# Designing a minibinder against a Paenibacillus S1 motif protein

An isoleucine sits on a helix of our target with glutamates close by, so a binder meets grease and negative charge side by side. The target is an S1 motif domain-containing protein from Paenibacillus, and the binder is a helical minibinder of 87 residues.

Target sequence: MQYIKSLFEDEIYYFELDDQRVAYRQIVIAEGQSKVSIAPDFMLAEKEVDFEPDEQIGLIEFEIIWESAISSYRKQWDYYKQQYLPGDSVTGILRMFYPQGCLIQLNEHVYAIADTTTLPEQMNGQPIGVGLTVTGIVSGYDEQNLWVQLDQCTIHS

Starting binder: SEREKINRIVSNLQFREIIEQLEYIEPLVEAGEEVYEELDDDDDIEEVVEDALREFLEEQGLDEDEYFDEFFEMFVMLIRILKRLKQ

Predicted complex (target, then binder):
Amino acid sequence: MQYIKSLFEDEIYYFELDDQRVAYRQIVIAEGQSKVSIAPDFMLAEKEVDFEPDEQIGLIEFEIIWESAISSYRKQWDYYKQQYLPGDSVTGILRMFYPQGCLIQLNEHVYAIADTTTLPEQMNGQPIGVGLTVTGIVSGYDEQNLWVQLDQCTIHS
Amino acid sequence: SEREKINRIVSNLQFREIIEQLEYIEPLVEAGEEVYEELDDDDDIEEVVEDALREFLEEQGLDEDEYFDEFFEMFVMLIRILKRLKQ
């Protein structure tokens, strides 16, 4: 992963990028507020990031900006984790596709991540898409993105 | 020039505290790494941070009475991030 900072049109952008410059995490600071790539903002670049000039930054600088931007959500996250224990069978709605996988909404406040490669490519002759019901087994937590991790997912219409 | 762009944003939006912390993020990260290198497993992070933060504020020319509470949580967060990432 590489980390960049860019000043663009009175906004400060921070990105976590892979080798193809696909954004995995994002923070935008504008008007003294932050918007992030996770709930509730879901603000993430959909295409390879090609800002110039950009500044390379370290992982630690990115992490402190990230943790500062999401700090208000982390207290509620610690509470919600306890409702989704490893081994639990859970059901939610597929809402979007991220580089990390499929984002599945479990309730008003909690999202889960499932590896897209473990899901069937089609269901009843149709591509997998937003709005489908997904059932999976809680396998852990993504503490960076505040997501429940799911394994053994099945899809229902 | 980046500081000048940031200062213009602050003057228009009145979110000074967030922008001021961002201006000092690079030296803050460096100071935190130095503290982490000397941190023992038994140390109380908040106590270690108090002394280091006072030194940091003095080095940056920032008034402790005005800025200590503002930077304290960020410095503590930084040390916890370093422990997580290096373990």

That isoleucine is the target's I64, and the binder initially faces it with helices 2 and 4. All structures here are modelled, and every verdict on binding is a prediction from them, not a measurement. Each variant is built on, and compared with, the best design so far, called the reference.

## 1. L78K

Problem: If we introduce L78K, should we expect the binder to improve?

Solution: No, expect a decline. The binder's L78, on helix 4, rests against the target's I64. With lysine there, the complex can no longer be modelled reliably. A charged amine is probably costly to bury against a hydrocarbon side chain, even with glutamates nearby.

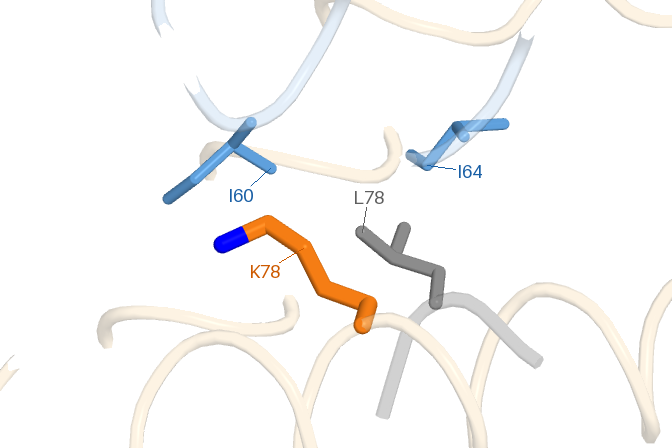
L78K near the target's I60 and I64, with the old side chain gray, the new one orange and target residues blue. Each close-up shows one of several predicted models, with close polar atoms joined by dashes; some don't hold up in repeat predictions, and the text doesn't count them.

## 2. L22A and I81L

Problem: Consider L22A with I81L. Does the pair raise, lower or preserve binding?

Solution: It is predicted to lower it. In the reference, L22 on helix 2 touches the target's I65, while I81 on helix 4 lies across the target's E63, I64 and E67. The variant has no dependable binding mode. Alanine removes hydrophobic bulk and leucine moves a branch point, so either could spoil the fit.

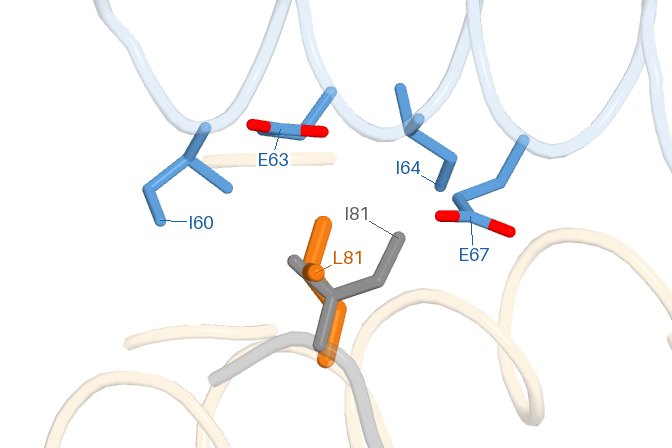
I81L beside the target's I60, E63, I64 and E67.

## 3. I81F

Problem: Is I81F something we would regret ordering?

Solution: Probably, since predicted binding gets worse. Isoleucine fits against the target's E63, I64 and E67, whereas the phenylalanine variant cannot be placed with confidence. Both residues are hydrophobic, which suggests that size and shape matter here too.

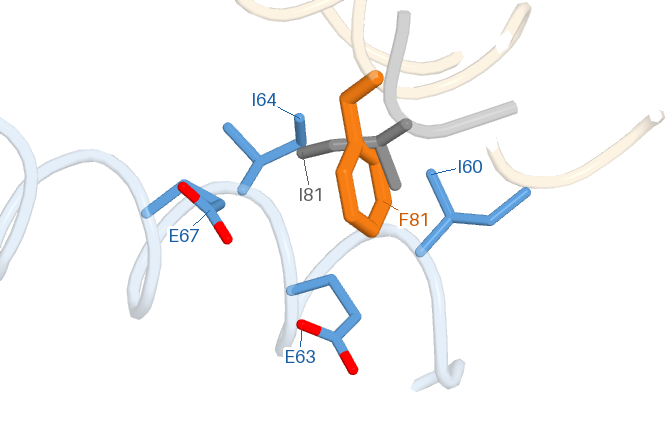
I81F with the target's I60, E63, I64 and E67.

## 4. L13V and L78Y

Problem: Is the variant with L13V and L78Y a gain or a loss for binding?

Solution: Seemingly a loss, by prediction. The binder's L13, on helix 1, has no consistent contact with the target, while L78 meets the target's I64. After both substitutions the docking is uncertain. Tyrosine's bulk and hydroxyl are the natural suspects, though this pair cannot exclude an effect of valine.

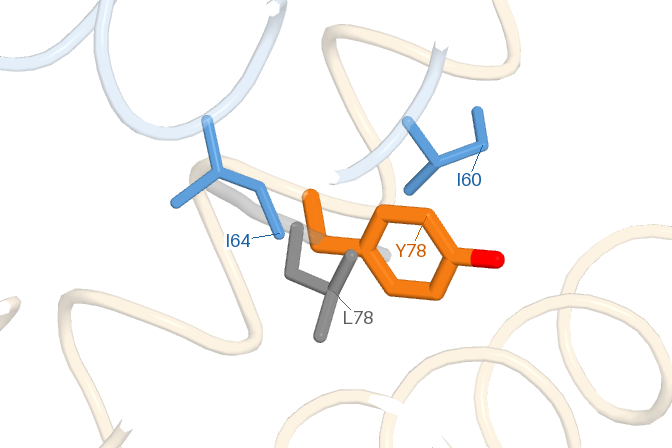
L78Y near the target's I60 and I64.

## 5. E26R

Problem: If E26R goes into the binder, is the complex more or less stable?

Solution: More stable, as computed. On helix 2, E26 holds a negative charge close to the target's E55 and E61. Arginine forms salt bridges with both and also lies against E61, apparently turning repulsion into attraction. This variant becomes the reference.

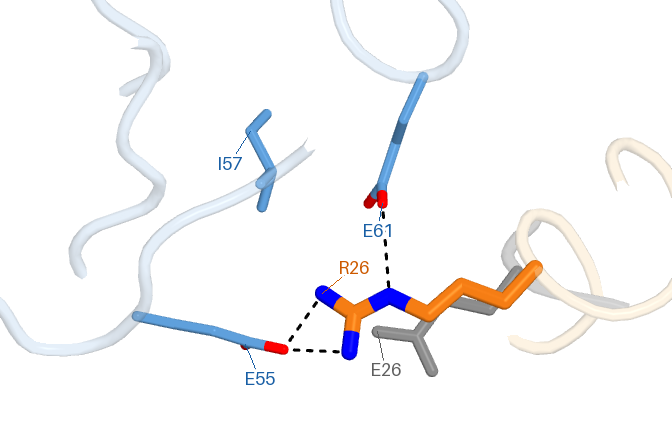
E26R facing the target's E55, I57 and E61.

## 6. R26M

Problem: Does the R26M variant bind more tightly or more loosely than the reference?

Solution: Much more loosely, the prediction says. Methionine is long and flexible like arginine, but it cannot form the salt bridges to the target's E55 and E61, and no trustworthy complex emerges. The benefit of R26 therefore seems to require its positive charge, beyond simply removing an acid.

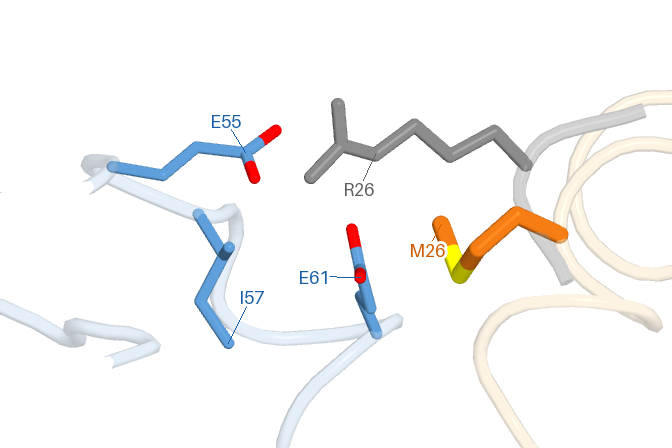
R26M laid onto the earlier design's pose, near the target's E55, I57 and E61.

## 7. I18V, L22F and L78Y

Problem: Should we expect improvement from I18V, L22F and L78Y together?

Solution: No, expect a steep decline. In the reference, I18 on helix 2 touches the target's S68, L22 touches its I29 and I65, and L78 meets its I64. The variant's position on the target is unresolved. Shortening one side chain and adding rings at the others may disrupt a close fit, but we cannot apportion the blame.

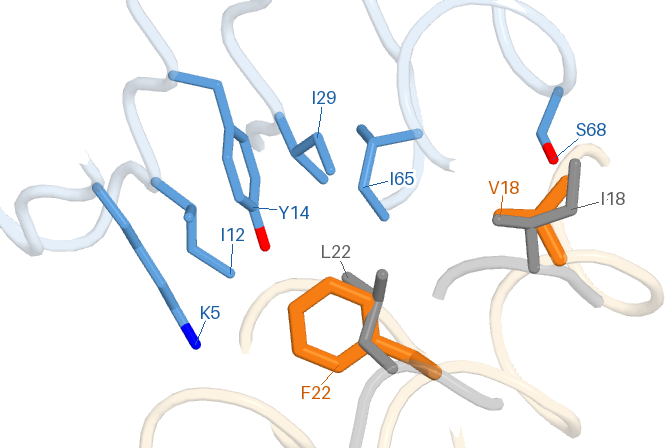
L22F and I18V among the target's K5, I12, Y14, I29, I65 and S68.

## 8. M77S, L78K and R84M

Problem: Consider M77S, L78K and R84M. Do they raise, lower or preserve binding?

Solution: They lower predicted binding sharply. All three lie on helix 4, where M77 leans on the target's E67 and S68, L78 covers its I64, and R84 forms a salt bridge with its E63. The variant gives up nonpolar surface and a charge pair, and has no reliable pose. L78K is already unfavorable alone, so the separate costs of the other two remain unknown.

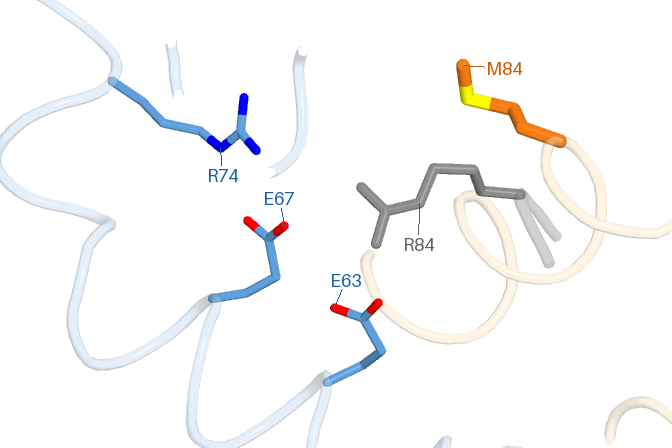
R84M laid onto the earlier design's pose, beside the target's E63, E67 and R74.

## 9. I18S and I81D

Problem: Would we regret ordering I18S with I81D?

Solution: Probably, as modelled binding gets far worse. The binder's I18 lies against the target's S68, and I81 against its E63, I64 and E67. With both isoleucines replaced by short polar residues, the docking becomes doubtful. Aspartate between two target glutamates looks especially unsuitable, although serine may contribute.

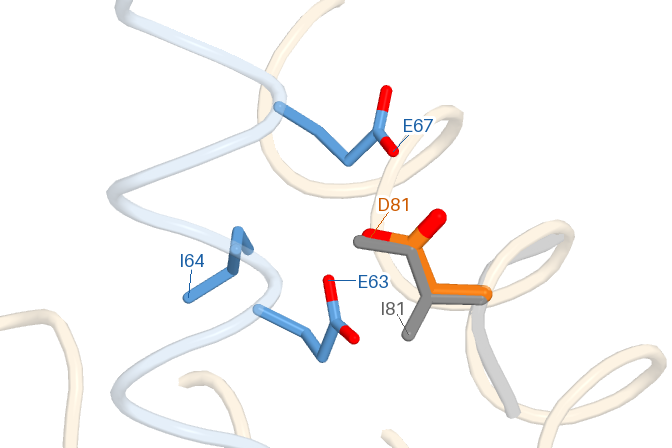
I81D laid onto the earlier design's pose, with the target's E63, I64 and E67.

## 10. L78Y

Problem: Is L78Y on its own a gain or a loss for binding?

Solution: Seemingly a large loss in predicted binding. Leucine contacts the target's I64, and tyrosine alone is enough to leave the complex ill-defined. It could thus account for the declines in variants 4 and 7, without clearing its companions. Taken with L78K, this suggests that the position needs a compact, nonpolar side chain.

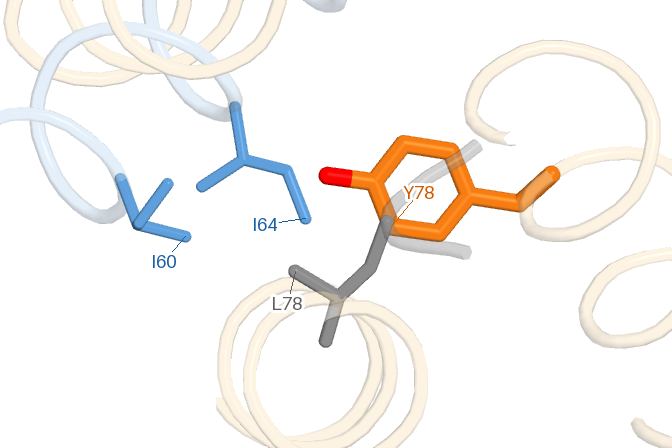
L78Y laid onto the earlier design's pose, near the target's I60 and I64.

## 11. N7E, V10A and R80Y

Problem: With N7E, V10A and R80Y in the binder, is the complex more or less stable?

Solution: More stable, in the model. None of the original residues holds a regular contact with the target. Now E7, on helix 1, lies along the target's R74 and forms a salt bridge with it, despite the target's acidic D78 and E143 nearby. A10 makes a backbone hydrogen bond to the target's S71, perhaps because a smaller side chain lets the helix approach. Y80, on helix 4, still has no lasting contact.

Elsewhere, the binder's I6, V29 and I81 gain contacts with the target's E67, E61 and I60, respectively. M77 and I81 leave E67, and R26 no longer lies against E61, though its salt bridges remain. Recruiting helix 1 plausibly explains the gain, but no single substitution can claim it. All three enter the reference.

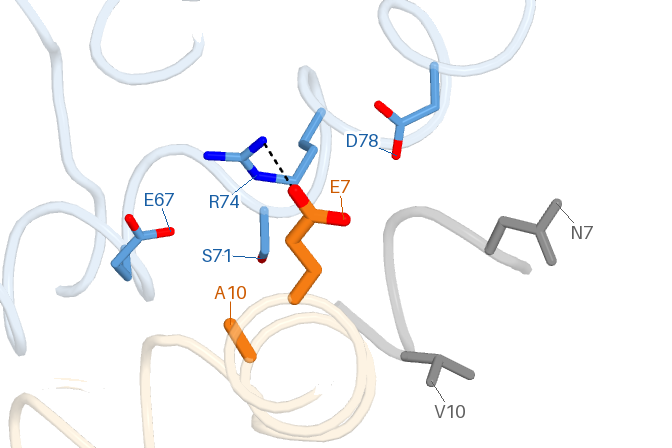
N7E and V10A, with the old binder laid onto the new pose, near the target's E67, S71, R74 and D78.

## 12. F15M and R54E

Problem: Does the variant with F15M and R54E bind more tightly or more loosely?

Solution: It is predicted to bind more tightly than the reference. On helix 2, M15 touches the same target residues as F15: I29, S34, S68 and A69. Position 54, on helix 3, has no persistent target contact before or after, and the binder's L22 loses touch with the target's I65. Flexible methionine may settle in more comfortably, but the contacts do not explain the gain. Both substitutions carry forward.

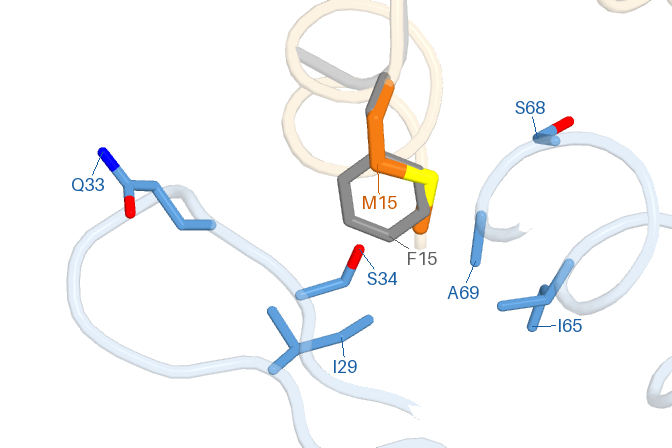
F15M among the target's I29, Q33, S34, I65, S68 and A69.

## 13. E17Q

Problem: If we introduce E17Q, should we expect the binder to improve?

Solution: Yes, improvement is expected. Neither glutamate nor glutamine at this helix 2 position engages the target steadily, so contacts offer no explanation. Removing a negative charge might help near an acidic surface, but that is conjecture. Q17 joins the reference.

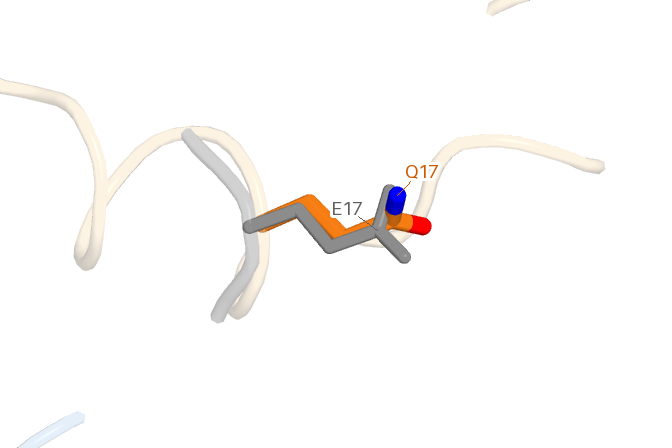
E17Q, with no target residue close enough to be drawn.

## 14. E7M

Problem: Consider E7M. Does it raise, lower or preserve binding?

Solution: It lowers predicted binding. Methionine escapes the repulsion from the target's D78 and E143, and even touches D78, but it gives up both the salt bridge and the close contact with the target's R74. That pairing appears to be worth more than the repulsion costs, so E7 stays.

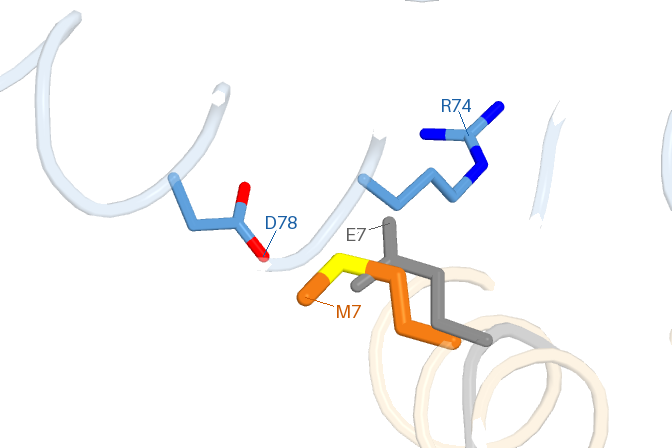
E7M beside the target's R74 and D78.

## 15. R3K and R26D

Problem: Is R3K with R26D a variant we would regret ordering?

Solution: Probably, because computed binding gets much worse. On helix 1, K3 keeps R3's salt bridge to the target's E143 and its unfavorable proximity to R74, and also approaches the target's positive K81. D26 loses touch with the target, escaping the like charge of K5 but forfeiting the salt bridges to E55 and E61.

The binder's M15 also leaves the target's S34, and I19 leaves G32 and Q33, while R84 nears the target's positive R74. New contacts from the binder's L22 to I65 and I25 to E61 do not compensate. R26D is the likelier cause, since glutamate and methionine also trail arginine there, but it is not tested alone.

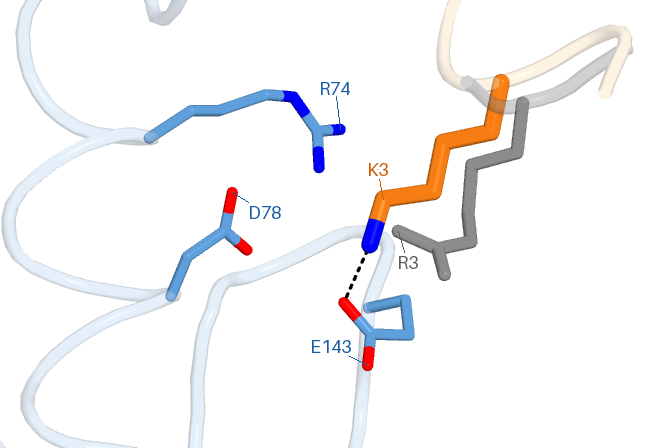
R3K near the target's R74, D78 and E143.

## What this target wants

The best design is variant 13, which carries N7E, V10A, F15M, E17Q, E26R, R54E and R80Y. It is predicted to bind far better than the starting design, with a confidently modelled interface.

Final binder: SEREKIERIASNLQMRQIIEQLEYIRPLVEAGEEVYEELDDDDDIEEVVEDALEEFLEEQGLDEDEYFDEFFEMFVMLIYILKRLKQ

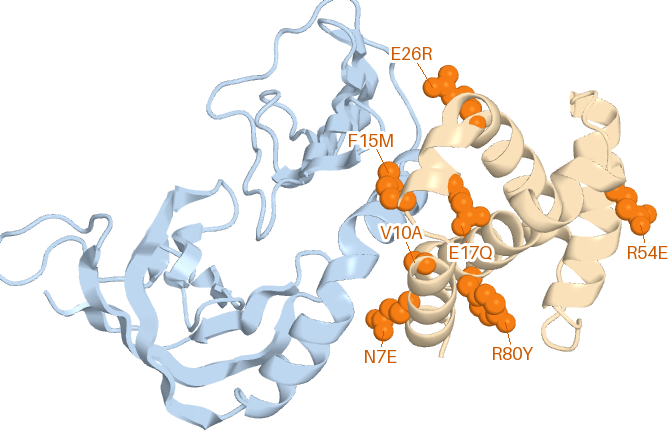
The whole final complex, with the target pale blue, the binder pale orange and side chains that differ from the start as orange spheres.

The predictions favor a nonpolar center. The binder's M77, I81, L82 and L85 cover the target's L59, I60 and I64, while M15, I18, I19, L22, I25 and V29 run from the target's I29 across S68 and I65 to I60. Leucine remains the preferred residue at binder position 78, although it has no steady target contact in the final model.

Around that center, they favor matched charges. The best evidence is for arginine at binder position 26, facing the target's E55 and E61, and glutamate at 7, facing its R74. The binder's R84 pairs with E63 and E67, its R3 pairs with E143, and the small A10 sits at the target's S71.

The predictions argue against lysine or tyrosine at binder position 78, phenylalanine at 81, an acid at 26, and trading either the R26 or the E7 salt bridges for a neutral methionine.